Scientist: The target is the tail terminator from Caudoviricetes: MTVSTIATGIAILQPHYPGVGIGTRFPNDPDPAVPRPDRFIRLSRAGGDRDPALDHPRIIVEFLDIDEVRGELDCYRGYDILAAAGGGGPYAGAWVTGWEGNTIAQFDDPDLPSHTRWQFSGHLHILTRS

The starting nanobody, numbered sequentially along its chain, is: QVQLVESGGGSVQAGGSLRLSCAASGKNLEEYAFGWFRQAPGKEREGVAALLGVNGNTYYADSVKGRFTVSLDNAKNTVYLQMNSLKPEDTALYYCAADENLWPDLLRPGNYNYWGQGTQVTVSA

The predicted pose of the binder on its target:
Amino acid sequence: MTVSTIATGIAILQPHYPGVGIGTRFPNDPDPAVPRPDRFIRLSRAGGDRDPALDHPRIIVEFLDIDEVRGELDCYRGYDILAAAGGGGPYAGAWVTGWEGNTIAQFDDPDLPSHTRWQFSGHLHILTRS
Amino acid sequence: QVQLVESGGGSVQAGGSLRLSCAASGKNLEEYAFGWFRQAPGKEREGVAALLGVNGNTYYADSVKGRFTVSLDNAKNTVYLQMNSLKPEDTALYYCAADENLWPDLLRPGNYNYWGQGTQVTVSA
Repeated sequence: MTVSTIATGIAILQPHYPGVGIGTRFPNDPDPAVPRPDRFIRLSRAGGDRDPALDHPRIIVEFLDIDEVRGELDCYRGYDILAAAGGGGPYAGAWVTGWEGNTIAQFDDPDLPSHTRWQFSGHLHILTRS
Repeated sequence: QVQLVESGGGSVQAGGSLRLSCAASGKNLEEYAFGWFRQAPGKEREGVAALLGVNGNTYYADSVKGRFTVSLDNAKNTVYLQMNSLKPEDTALYYCAADENLWPDLLRPGNYNYWGQGTQVTVSA
């Protein structure tokens, strides 16, 4: 059974952000009856490459928010939560041994001018029992 | 992208039980939220139960707590709704739904992008 690094990341982060949508797809539907969320956490797989022999795939974590200060603070907090998850579990059936993160940065999406986007990427080190 | 196919609907007397199944197919299903919804004639679709793939946590509408149980069989990629102590008020078309995101309100139909065709449950007095 393959353990999803994205599912593990979501399981680590979700309890710390009550009331915030989290997942792999930012809702970009212009349906006026279903407005875009003010605040969202998006996880995605970096690079598109997958090496099944390695348990350290790279992920991207994005904090989308209409409130610039909250978005920035959420992002720094999310980084620290992942960094502190080492030695913990189970998260989605995985035990986390470490986090190797890149620099936190703001990369706003020009197609979403109402929101700031603070993000980082990194390697979430996971171990499943054999 | 996920496809959902419900089964297990039918007719039963009040006090009886039914088990609905929702066969899910697609990639990365452990990242999804799954929900059961129902719609009686002339009424809006309402949330019944939900389950998170990432941790197995479950959520129930007050009207079904203690009577209905949602579960997931990861080996079969199948979500179940066990319905016990059925009442005539439970008569409805039952839908399975799924979404890639974990939203705060998991019983809201608007938070789900993928839907099955529905299966009819009829509870006679």

Colleague: All structures and binding changes here come from a computational model's assessment of predicted interfaces, not from measurement.

Scientist: Say whether D99G with N101Y, both in CDR3, raises binding.

Colleague: It doesn't; predicted binding falls sharply, with no reliable pose. In the starting design, our baseline, Asp99 forms a salt bridge with target Arg25. Asn101 rests against target Gly23 and Phe40 and hydrogen-bonds to the backbone of Thr24 and Arg25. Glycine removes the charge and tyrosine replaces the small amide, so either could be responsible.

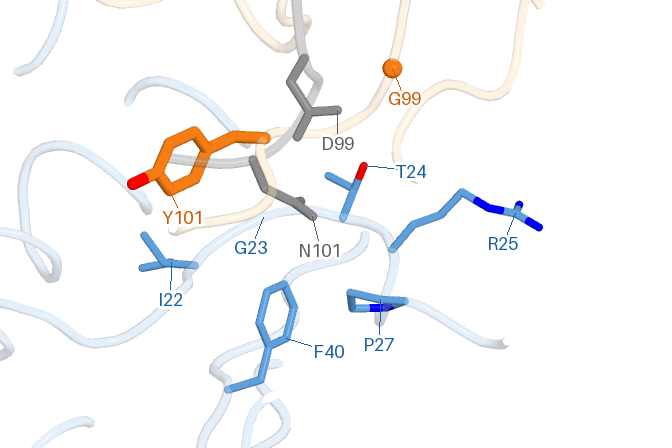
N101Y and D99G near target Gly23, Thr24, Arg25 and Phe40, with old side chains gray, new ones orange and target residues blue. These views use one predicted model apiece and draw its polar contacts as dashes; a bond that most other predictions lack is treated as absent in the text.

Scientist: Give a verdict on E30W with E100Y: tighter, looser, or the same?

Colleague: Much looser, by prediction, and the placement becomes uncertain. Glu30 in CDR1 lies against target Ser4, while Glu100 in CDR3 pairs with target Arg25. Aromatic rings add bulk and cannot form a salt bridge, which may explain the loss.

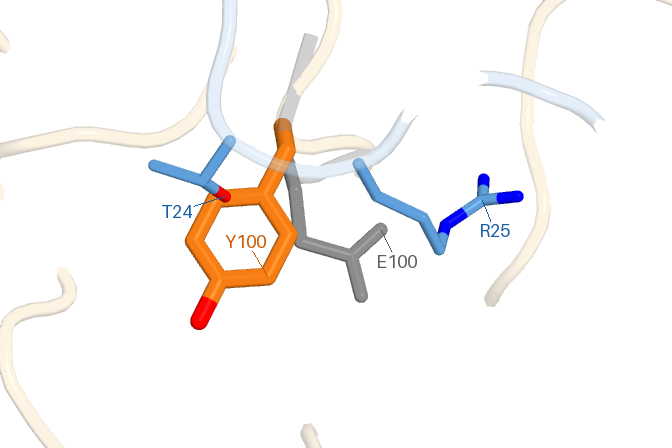
E100Y laid onto the baseline pose, beside target Thr24 and Arg25.

Scientist: Is N101L with G110I an upgrade or a downgrade?

Colleague: A large predicted downgrade, with no dependable docking. Leucine is close to asparagine in size, but its side chain cannot hydrogen-bond to the target backbone. Gly110 in CDR3 only grazes target Val34, though isoleucine there might restrict the loop's shape.

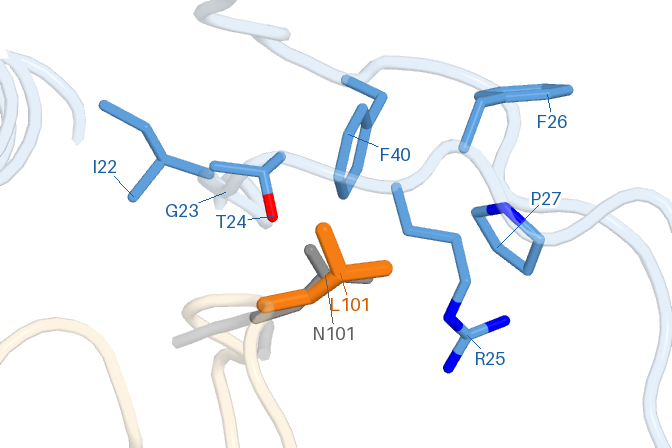
N101L laid onto the baseline pose, near target Gly23, Thr24, Arg25 and Phe40.

Scientist: Do D99T and E100W raise binding?

Colleague: They don't; modelled binding drops steeply and no clear pose emerges. Both binder acids pair with target Arg25, and neither replacement is charged. That arginine plausibly needs an acidic partner.

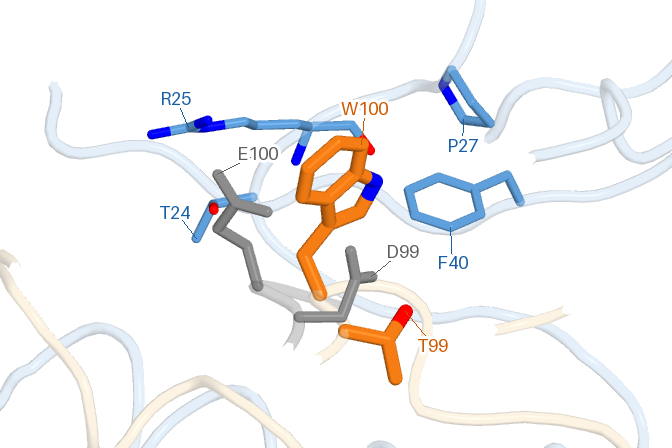
E100W and D99T near target Thr24, Arg25, Pro27 and Phe40.

Scientist: Tighter or looser with E31D and N55D?

Colleague: Far looser in the prediction, without a trustworthy pose. Glu31 in CDR1 hydrogen-bonds to target Ser4, lies against helical Ile6 and Ala7, and forms a salt bridge with Arg45. Aspartate keeps the charge but may be too short to reach them all. N55D also adds charge in CDR2, where Asn55 just brushes target Gln14.

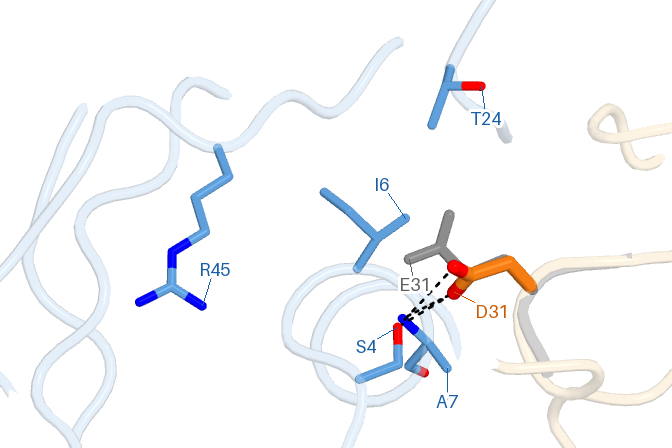
E31D beside target Ser4, Ile6, Ala7 and Arg45.

Scientist: Is N101F with L102I an upgrade or a downgrade?

Colleague: A predicted upgrade, and the new baseline. Phe101 gives up asparagine's hydrogen bonds but spreads across target Gly21, Ile22, Gly23, Arg25, Pro27 and Phe40. Ile102 keeps leucine's backbone-to-backbone hydrogen bond with target Ile22 and now nestles against that residue too.

Nearby, binder Glu31 touches target Thr24, and Glu100 gains a backbone hydrogen bond with Thr24 and contact with Arg25. Binder Trp103 loses target Gly21 and Phe40. The extra packing may outweigh the losses, but neither change can take sole credit.

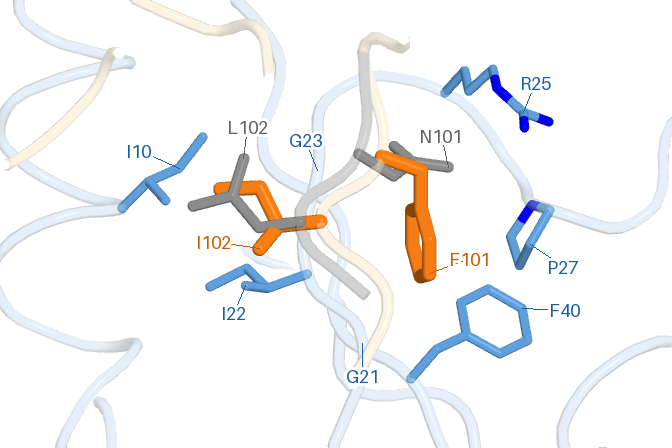
N101F and L102I among target Gly21, Ile22, Gly23, Arg25, Pro27 and Phe40.

Scientist: Say whether D99F with W103F improves binding.

Colleague: It doesn't; computed binding is much weaker, with no settled pose. Asp99 loses its charge pairing with target Arg25. Trp103 in CDR3 covers target Pro27, Val34 and Pro37, a nonpolar patch that a smaller ring may cover less well.

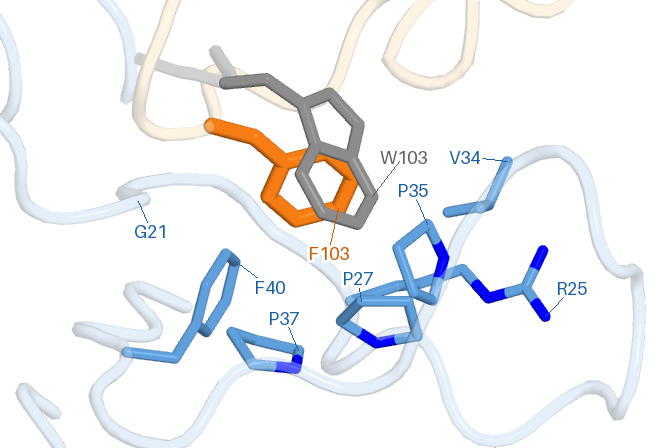
W103F near target Pro27, Val34, Pro37 and Phe40.

Scientist: What is the verdict on L29N with Y59F?

Colleague: Looser, the model says. Position 29 in CDR1 makes no lasting target contact with either side chain. In CDR2, Tyr59 skims target Gln14, whereas Phe59 has no consistent contact. Binder Glu31 also loses target Thr24. These small shifts explain little, though Leu29 may support its loop from within.

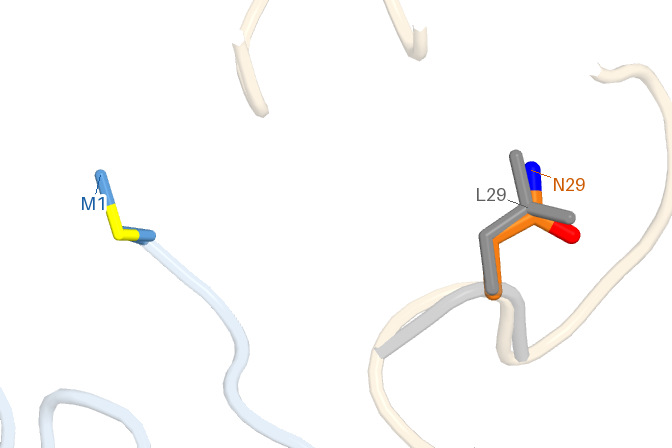
L29N, shown with target Met1.

Scientist: Upgrade or downgrade for V54I with F101P?

Colleague: A severe predicted downgrade, leaving the pose unresolved. Val54 in CDR2 fits against the target helix at Ala7 and Ile10, where isoleucine might be crowded. Proline at binder position 101 removes the broad aromatic contact and constrains the backbone, without restoring asparagine's amide.

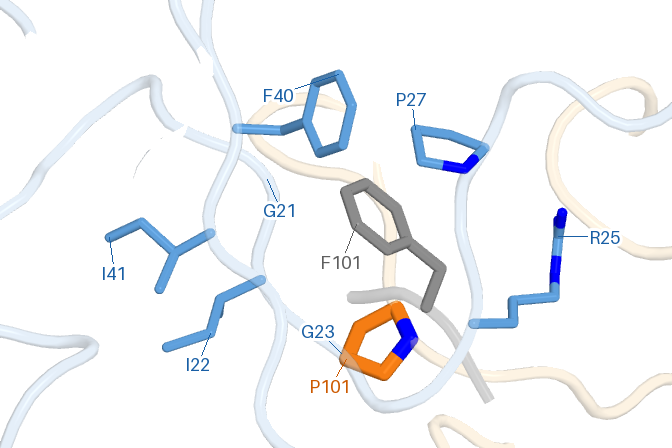
F101P laid onto the baseline pose, near target Gly21, Gly23, Arg25, Pro27 and Phe40.

Scientist: Does L29M with I102N raise binding?

Colleague: No, predicted binding plunges and the docking is unreliable. Binder Leu29 has no stable target contact to lose. Ile102 both packs against target Ile22 and bonds to its backbone. Asparagine could in principle keep that bond, but its polar side chain may suit these greasy surroundings poorly.

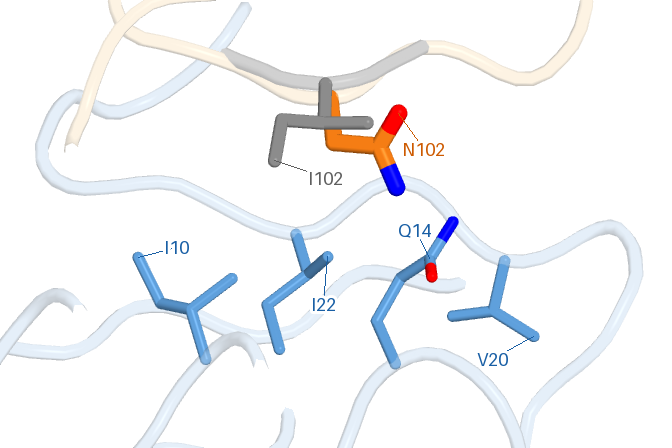
I102N laid onto the baseline pose, near target Ile10, Gln14, Val20 and Ile22.

Scientist: Give a verdict on G53L with F101N.

Colleague: Tighter, as predicted, so this becomes the baseline, with Ile102 retained. Asn101 trades the ring's broad coverage for its original backbone hydrogen bonds to target Thr24 and Arg25, still touching Gly23 and Phe40. Binder Trp103 regains target Gly21 and Phe40. Binder Glu31 and Glu100 lose their added links to target Thr24, and Ile102 its packing on target Ile22.

Position 53 in CDR2 has no persistent target contact before or after. Leucine might steady that loop, but its effect can't be separated from the asparagine's return.

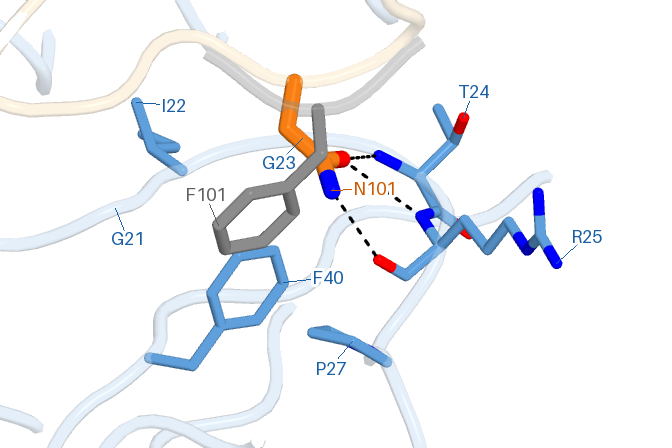
F101N beside target Gly23, Thr24, Arg25 and Phe40.

Scientist: Is N101F with N113G an upgrade or a downgrade?

Colleague: A large downgrade in the model, with no convincing pose. Asn101's side-chain hydrogen bonds go, and Asn113 in CDR3, which only brushes target Arg25, becomes flexible glycine. Phe101 belonged to an earlier baseline, so its effect may depend on the surrounding loops, or the glycine may be at fault.

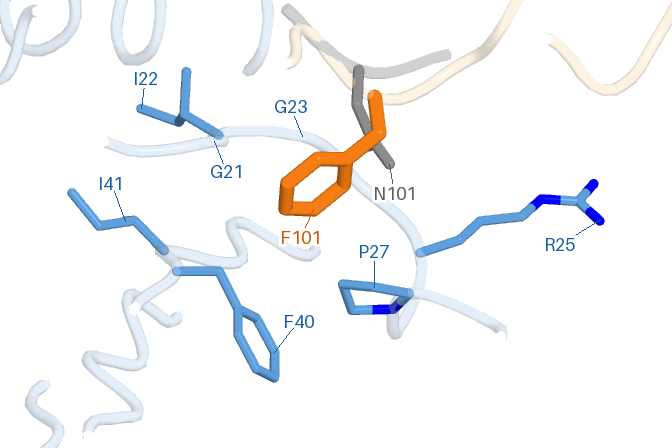
N101F near target Gly21, Gly23, Arg25, Pro27 and Phe40.

Scientist: Say whether N57G with I102Y raises binding.

Colleague: It doesn't; expected binding is far lower. Yet Tyr102 keeps the backbone hydrogen bond with target Ile22 and reaches Ile10, while binder Glu31 gains packing against target Ser4. Position 57 in CDR2 has no regular target contact either way. The contacts don't account for the drop.

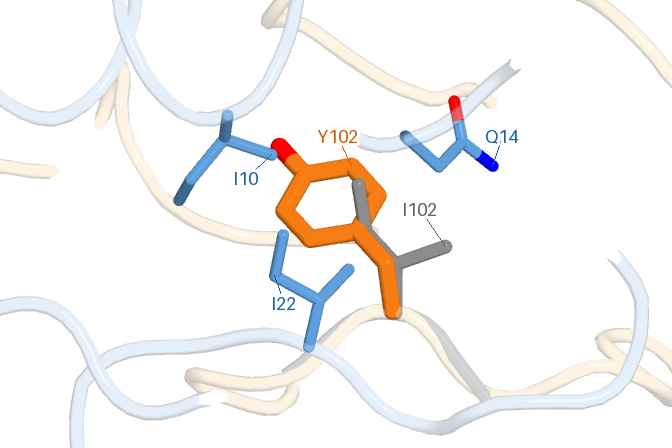
I102Y beside target Ile10, Gln14 and Ile22.

Scientist: Tighter, looser, or the same with N101Y and P104S?

Colleague: Much looser by prediction, with the placement in doubt. Tyrosine again replaces Asn101's backbone-binding amide. Pro104 in CDR3 sits against target Gly19 and Val20, and serine offers less nonpolar surface and less rigidity. Either loss could unsettle the loop.

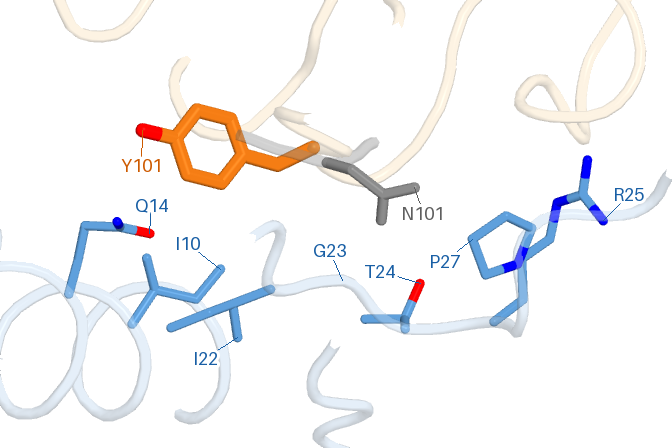
N101Y near target Ile22, Gly23, Thr24, Arg25 and Pro27.

Scientist: And is N101F with L106P an upgrade or a downgrade?

Colleague: A steep predicted downgrade, with no secure pose. Phenylalanine cannot reproduce Asn101's side-chain hydrogen bonds. Leu106 makes no sustained target contact, but proline could distort CDR3, so the ring alone can't be blamed.

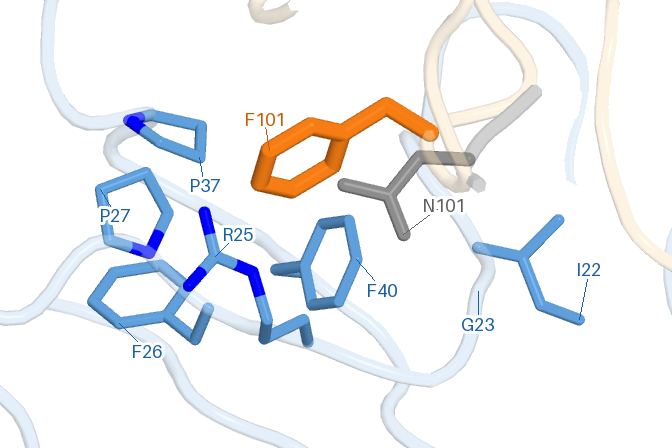
N101F near target Gly23, Arg25, Pro27 and Phe40.

Scientist: Which design comes out best overall?

Colleague: The round 11 baseline, which differs from the start by G53L and L102I: QVQLVESGGGSVQAGGSLRLSCAASGKNLEEYAFGWFRQAPGKEREGVAALLLVNGNTYYADSVKGRFTVSLDNAKNTVYLQMNSLKPEDTALYYCAADENIWPDLLRPGNYNYWGQGTQVTVSA

It is predicted to bind far better than the start, with a confidently modelled interface. Binder Val54 now also touches target Ala11 and shares a backbone hydrogen bond with Ala92.

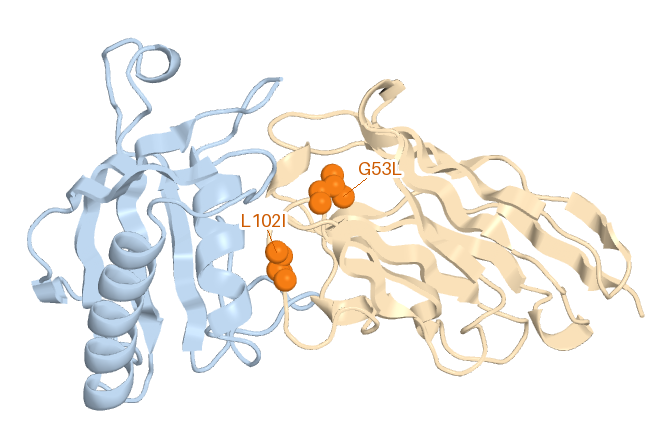
The final complex, with the target pale blue, the binder pale orange and side chains that differ from the start as orange spheres.

Scientist: So what does this target want from a binder?

Colleague: The predictions favor a CDR3 that follows the target's loop from Gly19 to Pro27. On the binder, that means acidic Glu100 for target Arg25, Asn101 for the backbone of Thr24 and Arg25, and aliphatic Ile102 bonded to the backbone of Ile22. Trp103 supplies a large ring for target Gly21, Pro27, Val34, Pro37 and Phe40, and Pro104 covers target Gly19 and Val20. Phenylalanine at 101 is favored only in the round that introduces Ile102.

In CDR1, they favor polar Asn28 and long, acidic Glu31 facing target Arg45, with Glu30 and Glu31 at target Ser4. In CDR2, they favor compact Val54 against the target helix, with Leu53 beside it.

They disfavor variants that strip the charge from binder positions 99 or 100, shorten Glu31, shrink Trp103, put asparagine or tyrosine at 102, or add proline to CDR3. Every round pairs its changes, so these cautions about individual positions remain inferences.